Q: The target is a group 2 family glycosyltransferase from Eubacteriales.

Target sequence: MLGIVIANWNGEKLIDKCLTSLKNQEFKEFKIYIIDNDSRDNSRNIINGYKNELDIDLIEMDYNSGFAPANNIGIKKARNDGCEYILTLNNDVEVPKESLKNAISLIKTNKDYDVFQLFMINYFEREKCDAAGLTFDKKLLPAQVGYRENVKEVLKRDINIEGACAGAAIYTKKALEKVKLQNGDYFDSKFFAYYEDVDLSLRLKRAGFKSKLLKDSIVYHMHSATGNKTSGFKEYYLARNLFMYTKRNQPIENYKKAKNTYYRILIKNMIKNFNSDVMKSVLKGIKDGNKEAKNIEYKPY

Starting binder: MTEKEKLEKKKIKEYKKKIEKLAKKAGRSKEEIKYFADVAELYIEVAVDLIYDLTLSEEDNAKEIKDDGDDFLDNFKDYF

Here is the predicted structure of the unmutated complex.
Amino acid sequence: MLGIVIANWNGEKLIDKCLTSLKNQEFKEFKIYIIDNDSRDNSRNIINGYKNELDIDLIEMDYNSGFAPANNIGIKKARNDGCEYILTLNNDVEVPKESLKNAISLIKTNKDYDVFQLFMINYFEREKCDAAGLTFDKKLLPAQVGYRENVKEVLKRDINIEGACAGAAIYTKKALEKVKLQNGDYFDSKFFAYYEDVDLSLRLKRAGFKSKLLKDSIVYHMHSATGNKTSGFKEYYLARNLFMYTKRNQPIENYKKAKNTYYRILIKNMIKNFNSDVMKSVLKGIKDGNKEAKNIEYKPY
Amino acid sequence: MTEKEKLEKKKIKEYKKKIEKLAKKAGRSKEEIKYFADVAELYIEVAVDLIYDLTLSEEDNAKEIKDDGDDFLDNFKDYF
């Protein structure tokens, strides 16, 4: 049983295409969990219109909880309903009709893997790869495999990934339960946005779970404009959450050695942007991230 | 005023002056120089808070703040 978890916020221009593409899937054995983060647009009416054609559990929040808490709610419901596989999926995607069938087939022949990246292609530039999975350097800085590269060239490579972008990733129930945080979260709810999937991917890697790119399971991703509601929003969370996930996922001596590199990256971004709101957001993010990191402990699995 | 606050004020003044001098030598505009000085001030405030949370001696705190401030200057020079 496949559970598909979708967080939605003001997605009236996006969610219809996403759900139509799920309705048209050749593989039919899935349930959709949509967590609506207190949308103010027509999203909920659109979603309700699909309930006769799709098995949808719509969970309405009374505030915007962020990406991580919304996905945690969906994952918990899917687990409780007996789903063995959980697909986290962005609402700004189109899924070709064969993609879920291909994914399930490949998962069944790759039983040594527990994390699966669907092959994300740019919706507007379909010859350009969007995401083929995550790799990490020795300081835990992530790289998105294949980003902006030609799809045909990416497909020719022997790609080994270390994690998945949660915009289109399948996790086994077993792997998610193994790395679940002490408070019951799969994604760390304190992240609100950005790097929560990097943190999860690193926890999964550290627990010994292997990740695989599913080259035959395509998702077209739009890179919606729903982010960046205020100046500095993205920069704040990227700065804050950097210290949180890097503290959790490596021994303290390695974290201490790498902190100077983290500061240098963030200073570079402030200088490049030359913007007082961005500067204030980055510096507040650094302060808040280090404060949150005091409560985060590296624990081997 | 605490020893932390005294050291913070001293280091902010020191590193703002150093950044302003470097930016002026590099031919940066008055607006850019003010922005870089503001970055230095806020960075040192964060660094002082973080280092004092390590509960080191006052001597060790001062050394770590100096080392961190000097490293900040070196990184900043790369963008002039």

A: Every structure and effect here is predicted, and none comes from a binding measurement.

Q: What does the first step, Y35E in the binder's helix 2, do?

A: Predicted affinity increases greatly. The starting binder cannot be placed reliably on the target, whereas this variant docks with E35 hydrogen-bonding to target S276 and forming a salt bridge with target K280. That charge pairing, unavailable to tyrosine, may help position the helix. This becomes the working design.

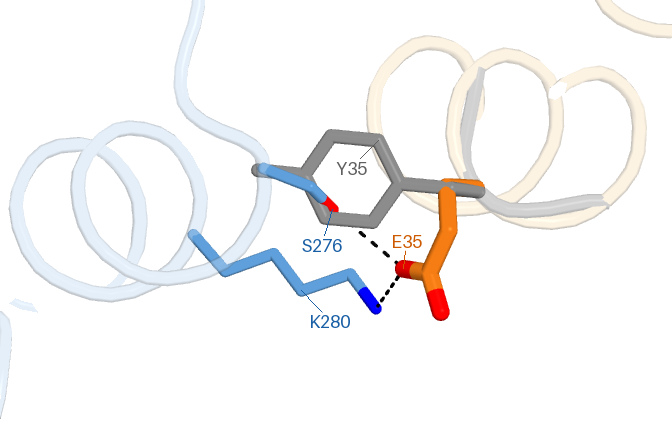
Y35E with the old binder overlaid on the new pose, showing the old side chain in gray, the new in orange, and target S276 and K280 in blue. Each close-up shows one of several predicted models, with close polar atoms joined by dashes; the description keeps to bonds found in a majority of the models.

Q: What about E35A, V39S and L50E, all in helix 2?

A: The variant scores far below the working design and is dropped. It has no dependable binding mode. Alanine cannot make E35's polar bonds, serine offers less nonpolar surface to target F274, M279 and K280, and glutamate puts charge where L50 nestles among target F243, K259, Y263, I286 and N290. Any of these could contribute.

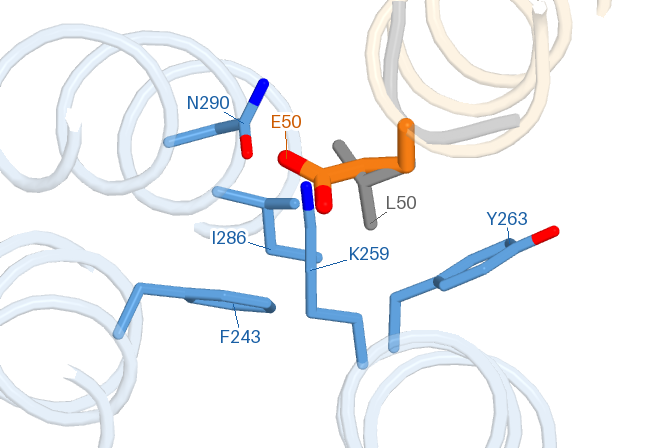
L50E overlaid on the earlier pose, with target F243, K259, Y263, I286 and N290.

Q: And F36Y and L42M in helix 2, with N75D in helix 3?

A: The predicted effect is positive, and all three are kept. Y36 still rests on target F274, and M42 on target K280 and L283. D75 retains target I271 and also reaches target K268, whose positive charge may suit it, though no mutation can be credited individually.

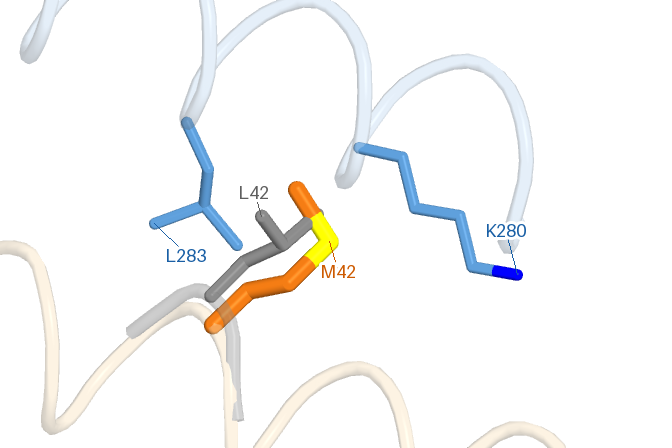
L42M beside target K280 and L283.

Q: How do T55D in the loop, D68L in helix 3 and the reversal D75N fare?

A: Together they outperform the working design in silico and are carried forward. Unlike threonine, which has no lasting partner, D55 forms a salt bridge with target K256. L68 gives up aspartate's hydrogen bond to target Y263 and salt bridge to target R264 but lies against both. Position 75 keeps its neighbours.

Elsewhere, target Y263 gains a backbone hydrogen bond with binder Y43 and contact with binder V46. Binder E64 hydrogen-bonds to target N260, while binder F72 leaves target I267. The benefit may come from this broader adjustment.

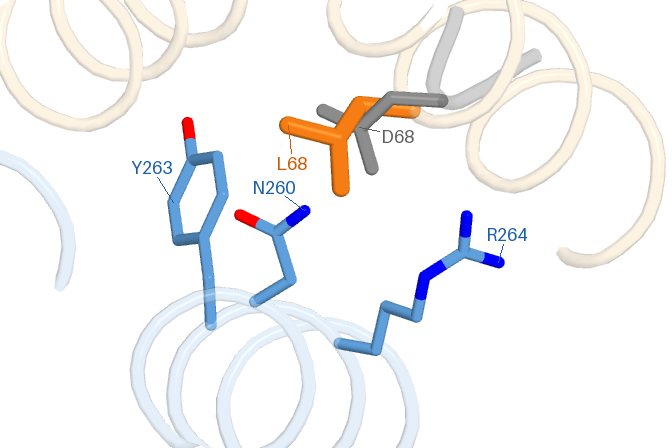
D68L with target N260, Y263 and R264.

Q: What follows from Y79L in helix 3?

A: Predicted affinity is essentially unchanged, so Y79 stays. Leucine keeps target I271 but loses target F274, suggesting that this ring contact is dispensable.

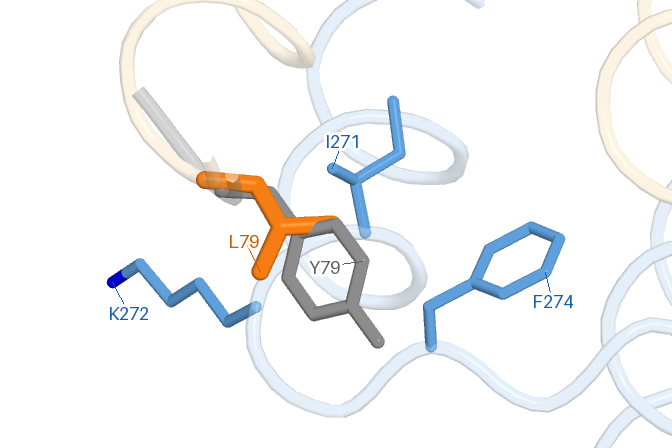
Y79L near target I271, K272 and F274.

Q: And from N75A?

A: It scores level with the working design, which keeps N75. Alanine still meets target I271, and losing target K268 seems to cost little.

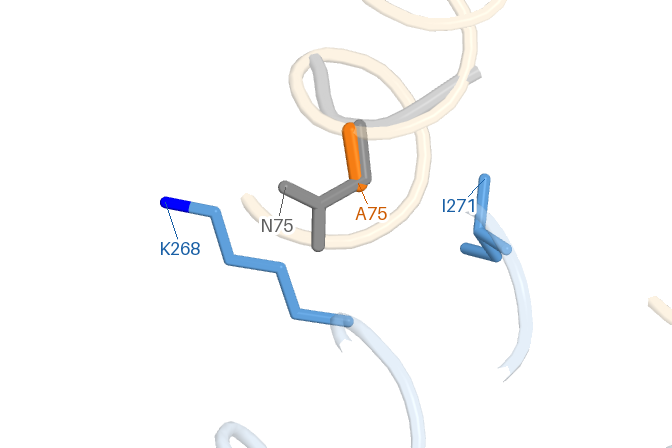
N75A beside target K268 and I271.

Q: What happens when E35H and L50N are combined with F76I in helix 3?

A: Predicted affinity decreases sharply, and none is kept. E35, by now touching only target S276, gives way to a histidine against target K280. N50 hydrogen-bonds to target N260 but retains only Y263 of leucine's target partners, and I76 loses target I271.

Binder D38 gains a salt bridge to target K280, yet binder V39 parts from target F274 and binder Y43 from target Y263. Widespread loss of nonpolar packing is a plausible cause.

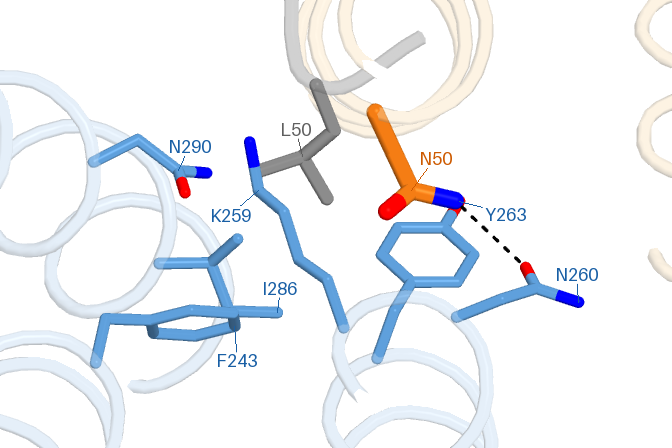
L50N among target F243, K259, N260, Y263, I286 and N290.

Q: How does D71F in helix 3 compare?

A: The predicted effect is neutral, and D71 remains. Phenylalanine leans on target R264 without aspartate's salt bridge, while binder F72 loses target I271. The bridge appears replaceable.

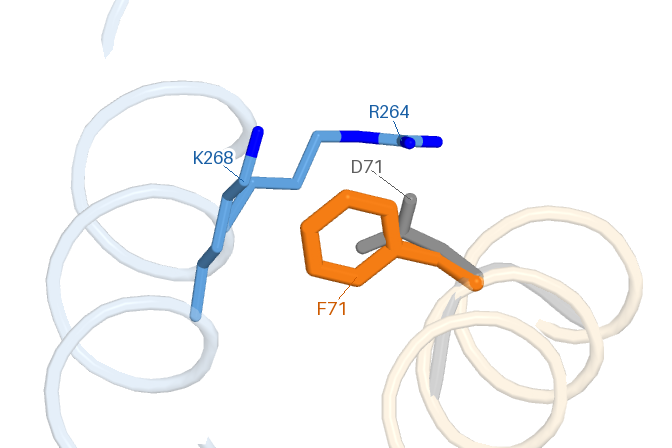
D71F with target R264 and K268.

Q: What does L68N do?

A: It performs about equally in silico, so L68 stays. Asparagine trades packing against target Y263 and R264 for hydrogen bonds to target N260 and R264. Either chemistry seems to suit this partly polar patch.

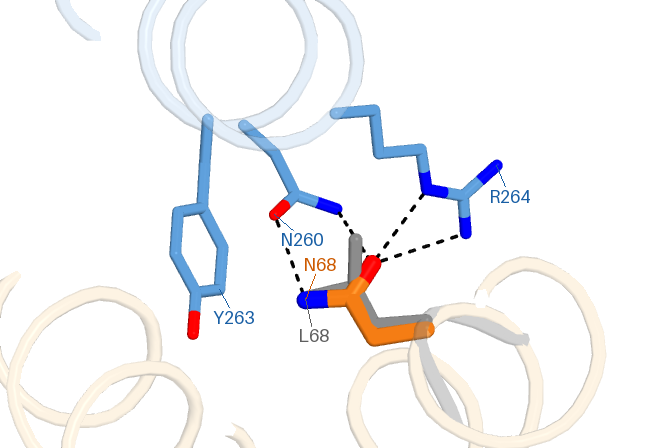
L68N beside target N260, Y263 and R264.

Q: And a step with E31K, E32K and D49E in helix 2?

A: Predicted affinity holds steady, and the working design stands. Positions 31 and 32 have no persistent target partner with either charge, which may explain their tolerance. D49 only grazes target K287 and N290, and E49 just the latter.

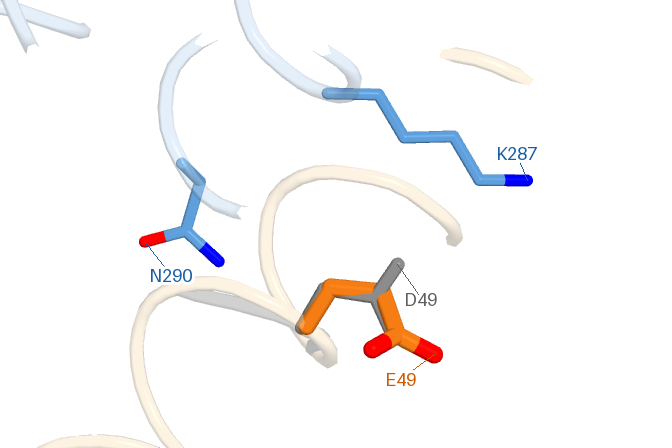
D49E near target K287 and N290.

Q: What about V39F, L50I and Y79K?

A: This variant underperforms in silico and is set aside. F39 adds target S276 to valine's contacts, and K79 keeps target I271 and F274. However, I50 loses target F243, I286 and N290, and binder Y43 loses target L283. Isoleucine branches nearer the backbone than leucine and may fit less well, although the other mutations could also matter.

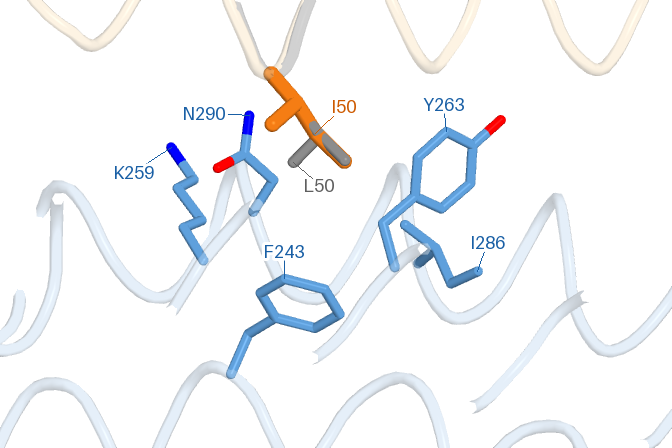
L50I among target F243, K259, Y263, I286 and N290.

Q: How does L54V, at the end of helix 2, fare?

A: It scores about the same, and L54 is retained. Both side chains lie against target K256, so the smaller one apparently suffices.

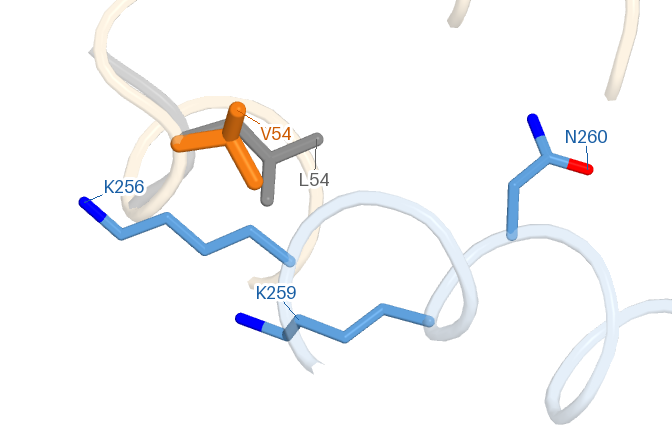
L54V with target K256, K259 and N260.

Q: What comes of M42E and A47Q in helix 2, with F76L?

A: The predicted effect is strongly negative, so all are discarded. M42 now spans target K280, L283 and K284, while E42 keeps only L283. Q47 presses on target Y263, which alanine merely brushes. L76 loses target F274 and scarcely reaches target I271.

Binder F72 gains target M279, but binder V39 loses target F274 and K280, and the backbone hydrogen bond between binder Y43 and target Y263 disappears. Together the mutations may shift how the helices sit.

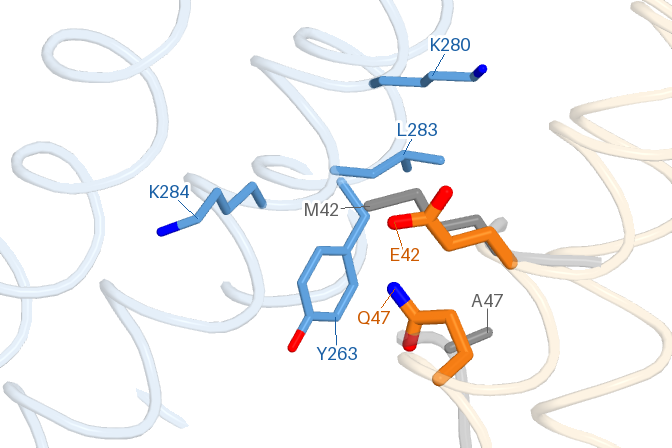
M42E and A47Q with target Y263, K280, L283 and K284.

Q: And A47L, L50D and D55K?

A: Predicted affinity stays about level, leaving the working design in place. D50 loses target F243 and I286 but forms a salt bridge with target K259 and hydrogen bonds with target Y263 and N290. L47 settles against target Y263, while K55 loses the bridge to target K256.

Binder L54 gains a backbone hydrogen bond with target K256, and binder D67 a hydrogen bond with target N260. Binder V46 trades target Y263 and L283 for K287, and binder Y43 loses its bond to target Y263. The gains may offset the losses, so position 50 can be polar in this company.

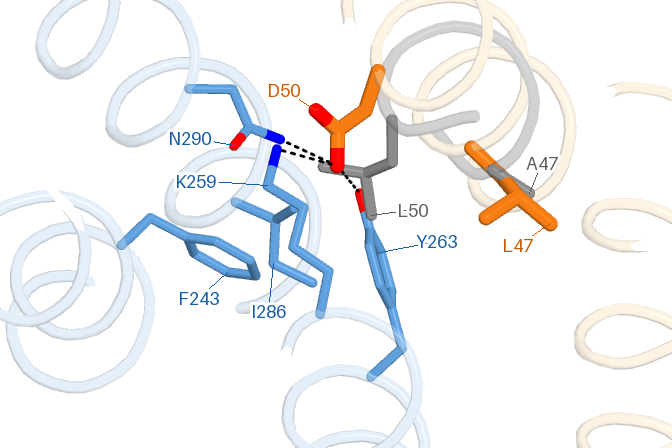
L50D and A47L among target F243, K259, Y263, I286 and N290.

Q: What do D38T and M42R in helix 2 do alongside F72D in helix 3?

A: They score far below the working design and are not adopted. With no reliable placement, the new contacts are unknown. R42 would bring positive charge near target K280 and K284, T38 removes a negative charge close to that same K280, and D72 replaces a ring resting on target I271. Repulsion and lost packing are both plausible.

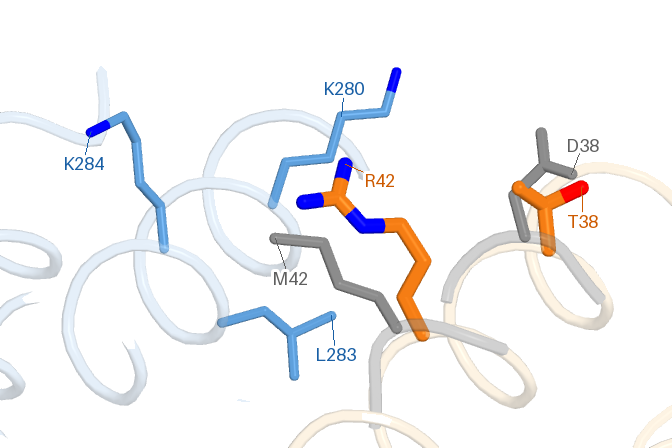
M42R and D38T with target K280, L283 and K284.

Q: What does M42E do alone?

A: The predicted effect is neutral, and M42 stays. Glutamate keeps target L283 while losing target K280 and K284. The large drop with M42E, A47Q and F76L therefore seems to need one or both of the latter mutations, possibly acting with E42.

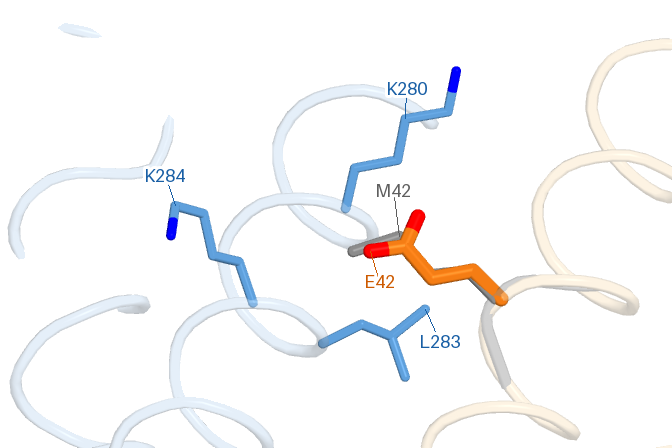
M42E beside target K280, L283 and K284.

Q: Which design ranks best overall?

A: The working design from the fourth step, carrying Y35E, F36Y, L42M, T55D and D68L. It scores far above the start and has a confidently modelled interface.

Final binder: MTEKEKLEKKKIKEYKKKIEKLAKKAGRSKEEIKEYADVAEMYIEVAVDLIYDLDLSEEDNAKEIKDLGDDFLDNFKDYF

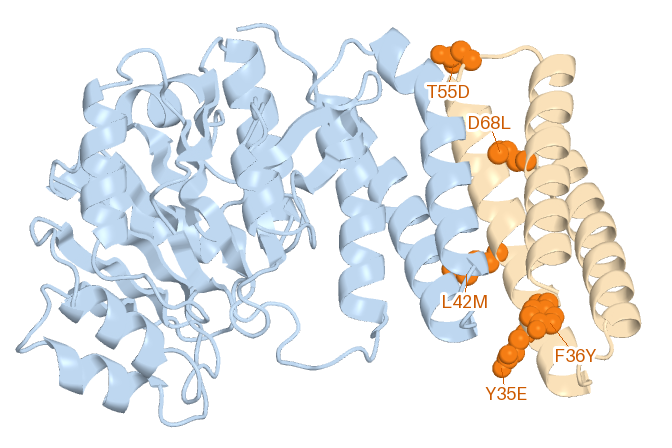
The final complex, with the target pale blue, the binder pale orange and side chains that differ from the start as orange spheres.

Q: What does this target want from a binder?

A: The predictions favor a nonpolar face across helices 2 and 3. Binder V39, Y43, V46 and L50 cover a strip from target F274 and M279, past L283 and Y263, to I286 and F243. Binder F72, F76 and Y79 gather around target I271, with the last two joining binder Y36 at target F274.

Around that face, they favor acidic side chains suited to a lysine-rich surface. Glutamate at binder position 35 is the only isolated gain. Binder D53 pairs with target K259 and K294, and binder D55 with target K256, though neither is varied alone. Binder positions 42, 54, 68, 71, 75 and 79 each tolerate the single substitution tried on the final design.

They disfavor combinations that strip packing from binder position 50 without compensation, replace the rings at 72 or 76, or put arginine at 42 beside the target's lysines. Each of those warnings rests on grouped mutations, so the individual costs remain uncertain.